Researcher: A phenylalanine on a loop of ribosome-binding factor A, from Bacteroidota, stands out in the site this nanobody is designed to cover.

The target is: MGIRQEKFAKQIQRDLGDLFQQNRQKWLGGEFVTISGVKATPDLGLAKIYISVINVTGRKTVMENLELFGKEIRMELAKKLRHEVRKVPELAFYEDDSLDYVSKMDKIFEELNKKQDPKEE

The starting nanobody is: EVQLQASGGGFVQPGGSLRLSCAASGATSNALAAGWFRQAPGKEREFVSAITLDGREYHYYADSVKGRFTISRDNSKNTVYLQMNSLRAEDTATYYCAWNIRRGPYSSRYYWGQGTQVTVSS

The predicted pose of the binder on its target:
């Protein structure tokens, strides 16, 4: 119960990744994203798409646009998959957990800026 | 652990060129993308350029650098480059590279270098 779902999820990740890059301006508000993973349900009726957004300030825009264009995204994915699957899944988009790490890096940079002042112990 | 080494910064006159390098070491086999950001004093960090490392290669540029900057990769060296031509005073900033690397089946992380200074004297 993993090979069919894994193969299906990998295919979706490849095709949707290309579609996102080709439609970056329209679907993602011009933001750069990657797909960190896809999880398919056992019946292949739902695909959970995990999104990584490199520009922290663009995160809300990406998620809002994915909701707004969800039907179109599914339709374009269906065109790429129609010869590979019997049923095109519904899509659900989630942010991955990359946010926590980005926030930590911002704090690290702030601390490095303080250390450029040689007068503080 | 993933470590990033950014280099290639320096002083240059307007119209000059510099090439930045960002070498990644450690567990980098699942890299999804890499890119460059910059931050000038008193300004927020801004996106400069990115390249996909997984699957088909795509390039992205901020409008302010299109036509002047070129991003590229050398997978054999785990290195991403930013060729900066026709440099202007407004390009003066600390440049940071970042790599987005898959950490699990549904998660990723961004790793950042310490930065390299680019100064374009006007």
């Amino acid at each position: 119960m993993g090979i069919r779902q894994e193969k299906f999820a990998k295919q979706i990740q490849r095709d949707l990744g290309d579609l996102f890059q080709q439609n970056r301006q329209k679907w993602l508000g011009g933001e750069f994203v990657t797909i960190s993973g896809v999880k398919a349900t056992p019946d292949l009726g739902l695909a959970k798409i995990y999104i990584s957004v490199i520009n922290v300030t663009g995160r809300k825009t990406v998620m809002e646009n994915l909701e707004l264009f969800g039907k179109e995204i599914r339709m374009e994915l269906a065109k790429k998959l129609r010869h590979e699957v019997r049923k095109v899944p519904e899509l659900a988009f989630y942010e991955d957990d990359s946010l926590d790490y980005v926030s930590k890096m911002d704090k690290i940079f702030e601390e490095l800026n303080k250390k450029q002042d040689p007068k503080e112990e | 652990e993933v470590q990033l080494q950014a280099s290639g910064g320096g002083f240059v006159q307007p119209g000059g060129s510099l090439r930045l390098s960002c070498a990644a070491s450690g567990a980098t086999s699942n890299a999804l993308a890499a890119g460059w950001f910059r931050q000038a004093p008193g300004k927020e960090r801004e996106f400069v350029s990115a390249i996909t490392l997984d699957g088909r290669e795509y390039h992205y540029y901020a409008d302010s650098v299109k036509g002047r900057f070129t991003i590229s990769r050398d997978n054999s060296k785990n290195t991403v480059y930013l060729q900066m031509n026709s440099l202007r005073a407004e390009d003066t900033a600390t440049y940071y590279c970042a790599w987005n690397i898959r950490r699990g089946p549904y998660s990723s992380r961004y790793y950042w270098g310490q930065g390299t200074q680019v100064t374009v004297s006007s």

Modeller: That is target F32, nestled against binder A33, A50, T52 and Y60. Every structure and binding effect here is a prediction, not an experimental finding. Numbering runs sequentially along each chain, without an antibody scheme.

Researcher: In the first round, does L32F/G104L hurt or help binding?

Modeller: It is predicted to hurt badly. Binder L32 in CDR1 rests on target T34, and G104 in CDR3 grazes target S36. The variant has no reliable pose. Added bulk may be responsible, but the two mutations can't be separated.

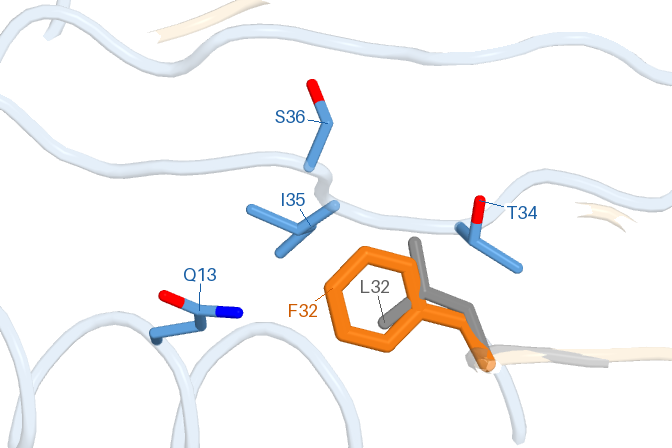
L32F overlaid on the earlier pose, with the old side chain gray, the new one orange and target Q13, T34, I35 and S36 blue. Dashes in these pictures mark polar contacts in a single prediction; a bond that most other predictions lack is treated as absent in the text.

Researcher: Does S108K/Y110L gain or lose affinity?

Modeller: It loses a great deal of predicted affinity. In CDR3, S108 hydrogen-bonds to target S52 and D96, while Y110 bonds to S52 and the backbone of V53 and I54. The mutations remove both hydroxyls, and the variant can't be placed with confidence. Either or both could be to blame.

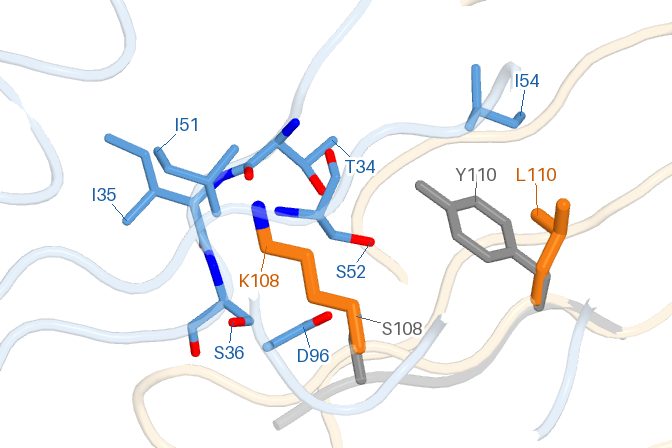
S108K/Y110L overlaid on the earlier pose, near target S36, S52, I54 and D96.

Researcher: Does G104H reduce binding?

Modeller: Yes, it reduces modelled binding. Histidine only brushes target S36, as glycine does, but the pose shifts and binder R109 leaves target Y101. I infer that the loop needs glycine's small size or flexibility.

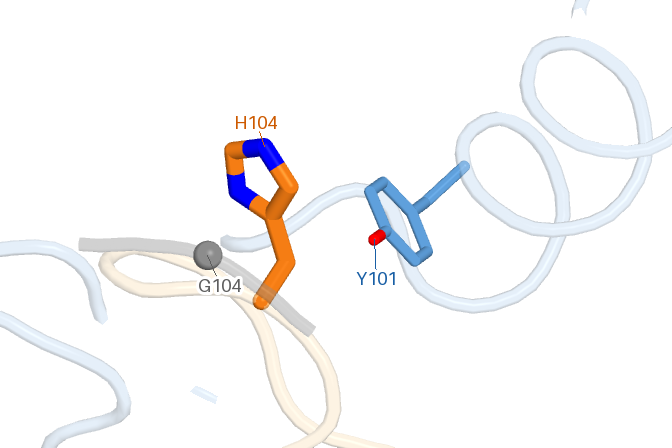
G104H, shown with target Y101.

Researcher: What does T52L do to complex formation?

Modeller: Complex formation is predicted to be disfavoured. Either side chain at this CDR2 position lies against target F32. Binder F47 also gains contact with F32, and binder R56 forms a salt bridge to target D18, so the contacts don't explain the loss.

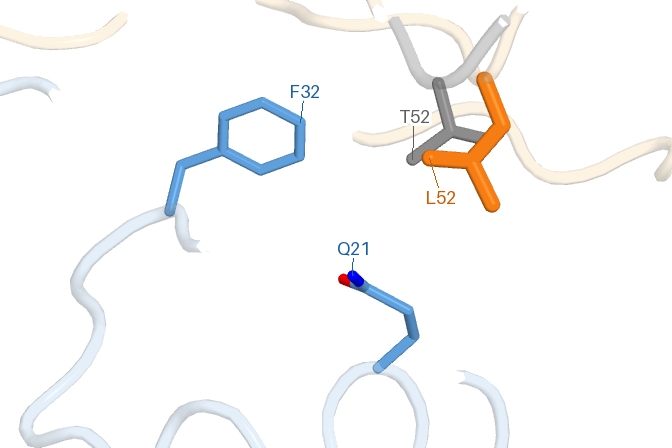
T52L beside target Q21 and F32.

Researcher: Is binding better after N100D/G104H, or not?

Modeller: It's predicted to be worse. Aspartate keeps the hydrogen bond that CDR3's N100 makes to target T34, while H104 has no steady contact. G104H is unfavourable alone, so it may account for the decline.

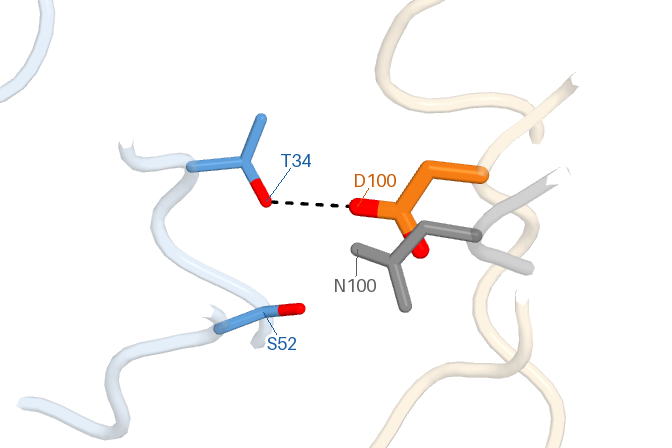
N100D with target T34 and S52.

Researcher: Does Y106S hurt or help?

Modeller: It hurts severely in the prediction. This CDR3 tyrosine lies across target G37, V38, K39 and Y50, and the serine variant finds no dependable pose. Serine is probably too small to cover that strand surface.

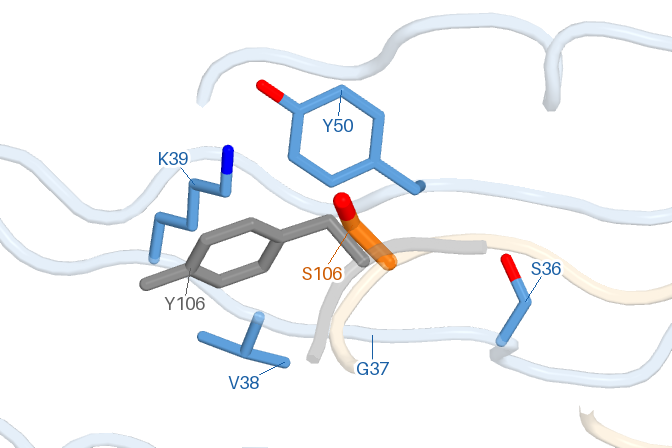
Y106S with target S36, G37, V38, K39 and Y50.

Researcher: Does N100D/R109K gain or lose affinity?

Modeller: Computed affinity falls sharply. Beforehand, binder N100 bonds to target T34 and R109 in CDR3 leans on target Y101; afterwards, the pose is uncertain. Lysine keeps the charge but lacks arginine's flat guanidinium group, which may matter against a ring, though this pair doesn't isolate it.

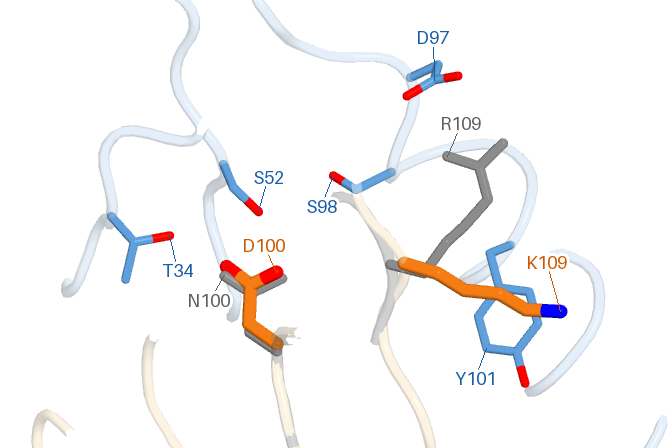
N100D/R109K overlaid on the earlier pose, near target T34, S52, D97, S98 and Y101.

Researcher: Does N100D/Y110L, again made on the starting sequence, reduce binding?

Modeller: No, it increases predicted binding, and this becomes the working design. Leucine gives up tyrosine's hydrogen bonds, including one to target S52, but stays against target I54. Binder residue 100 switches its hydrogen bond from target T34 to S52. Framework F47 joins in on I54, while Y60 lets go of target Q21. Aspartate may take over the polar job while leucine does the hydrophobic one, but the credit belongs to the pair.

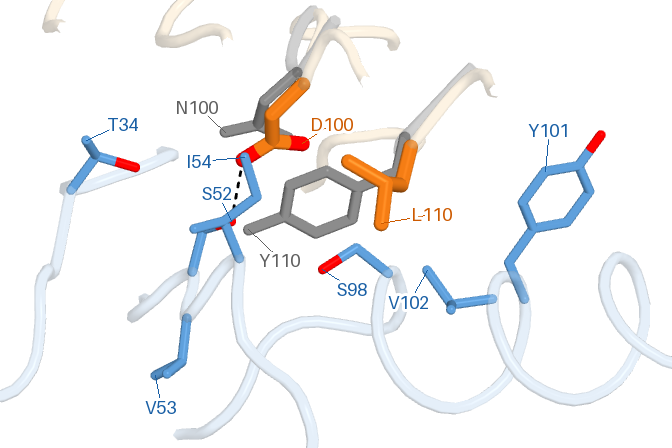
N100D/Y110L among target T34, S52, V53, I54 and V102.

Researcher: How does adding S107T affect complex formation?

Modeller: It is predicted to leave it about the same. This CDR3 serine only skims target S36 and D96. Threonine meets target D97 and the pose shifts, with no clear benefit, so the working design keeps serine.

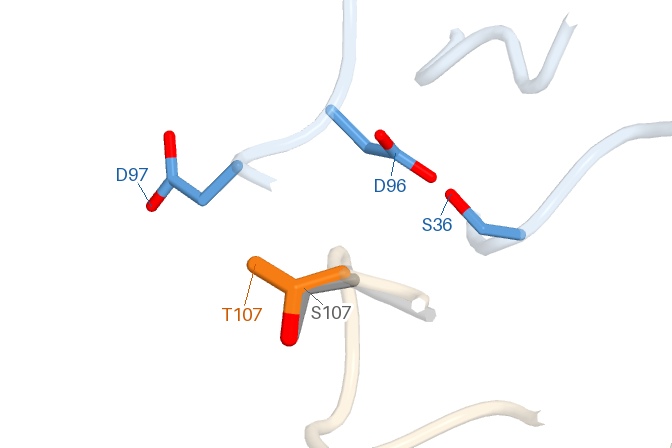
S107T near target S36, D96 and D97.

Researcher: Is binding better after P105D?

Modeller: No, it's expected to be much worse. Both residues scarcely reach target S36 and G37. Target I54 loses binder F47 and gains binder D100, which hardly explains so large a drop. Proline may be holding CDR3 in shape.

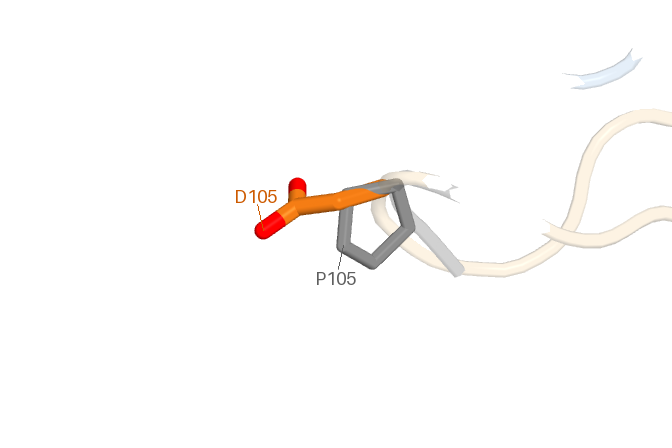
P105D, with no target residue close enough to be drawn.

Researcher: Does P105Q/S108Y help or hurt?

Modeller: It hurts modelled binding greatly, and the nanobody sits differently. Q105 makes a backbone hydrogen bond to target E67. Y108 lies against target A92 and Y94 and pairs backbones with F93, replacing serine's bonds to S52 and D96. These new contacts apparently can't make up for the original arrangement.

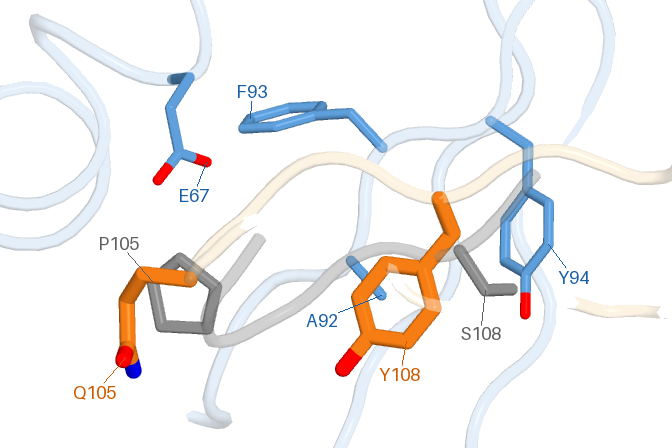
P105Q/S108Y with target E67, A92, F93 and Y94, the old binder overlaid on the new pose.

Researcher: Does G104S/L110V gain or lose affinity?

Modeller: It is predicted to lose affinity. Serine drops glycine's faint contact with target S36, while valine still reaches target I54. The pose shifts, taking binder F47 from target I54 and N55 to R24, and binder T52 off target F32. Losing glycine could matter again, as could the shorter side chain at 110.

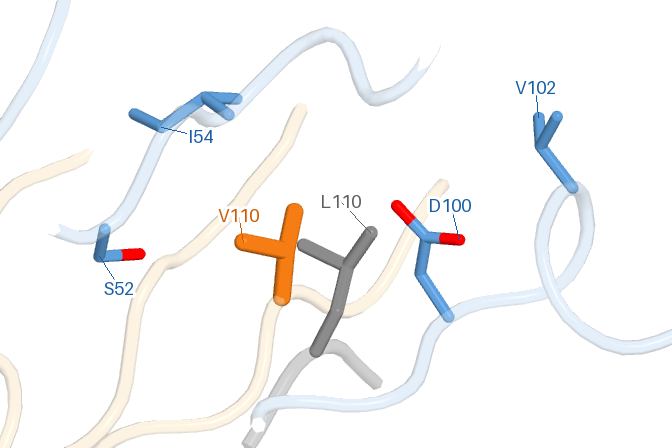
L110V with target S52, I54, D100 and V102.

Researcher: Does Y58L reduce binding?

Modeller: Yes, the predicted reduction is large. Y58 in CDR2 sits against target helix residues D18, Q21 and Q22, hydrogen-bonding to Q22. With leucine, no trustworthy pose emerges. This polar patch seems to suit a ring bearing a hydroxyl.

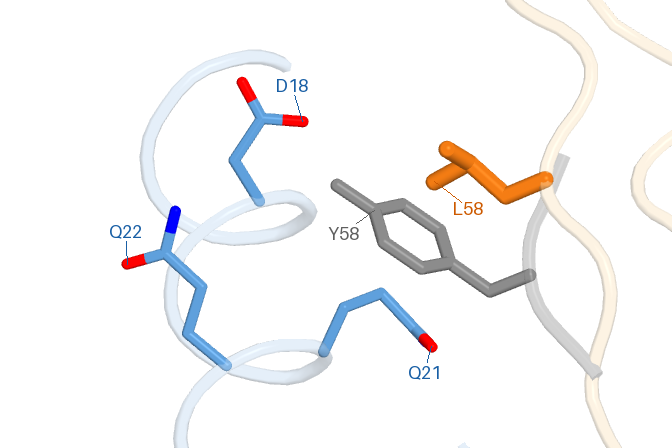
Y58L beside target D18, Q21 and Q22.

Researcher: What is the outcome of S107E for complex formation?

Modeller: Complex formation is predicted to be favoured, and the mutation joins the working design. Where serine lightly touches target S36 and D96, glutamate sits near target D97. Like charges would ordinarily repel, so the contacts don't account for the gain.

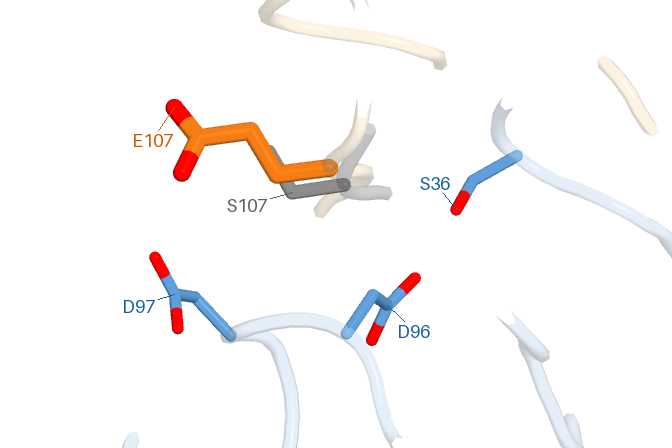
S107E near target S36, D96 and D97.

Researcher: Is binding better after R109V, or not?

Modeller: It's far worse in the prediction. Arginine rests on target Y101, whereas valine makes no lasting contact, probably because it is too short. Together with the lysine variant, this suggests that both reach and a flat end group matter.

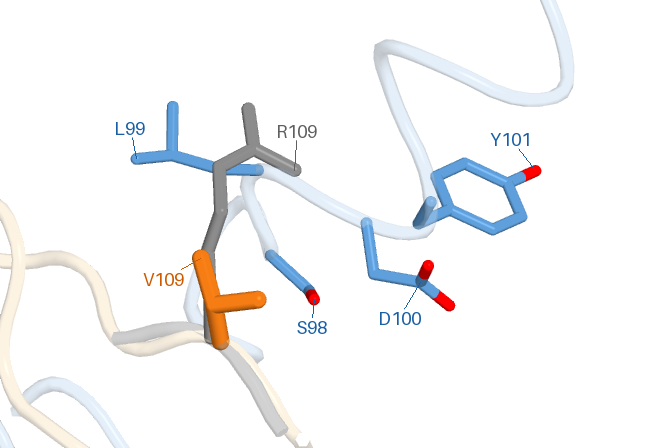
R109V with target S98, L99, D100 and Y101.

Researcher: Which design comes out best?

Modeller: The one carrying N100D/S107E/Y110L, predicted to bind far better than the start, with a confidently modelled interface.

Its sequence is: EVQLQASGGGFVQPGGSLRLSCAASGATSNALAAGWFRQAPGKEREFVSAITLDGREYHYYADSVKGRFTISRDNSKNTVYLQMNSLRAEDTATYYCAWDIRRGPYESRLYWGQGTQVTVSS

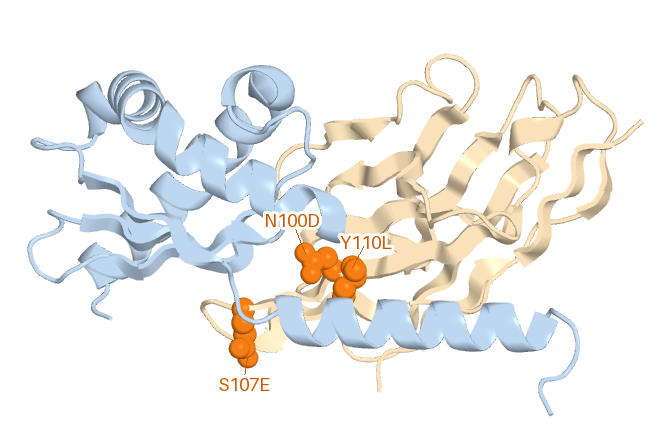
The whole final complex, with the target pale blue, the binder pale orange and side chains that differ from the start as orange spheres.

Researcher: So what does this target want from a binder?

Modeller: The predictions favour tyrosine at binder 58 against the helix at target Q22, tyrosine at 106 across the strands, and arginine at 109 on target Y101. Each single replacement tried at those positions is very costly. Around target S52, I54 and D96, they favour binder D100 paired with hydrophobic L110, and probably a small hydrogen-bonding serine at 108, though that is only varied alongside other mutations. Glutamate is preferred at 107, for unclear reasons.

Target F32 stays surrounded by binder A33, F47, A50, T52 and Y60, with threonine preferred over leucine at 52. The predictions also argue against replacing binder G104 or P105, which make little contact but may shape the loop that carries much of the interface.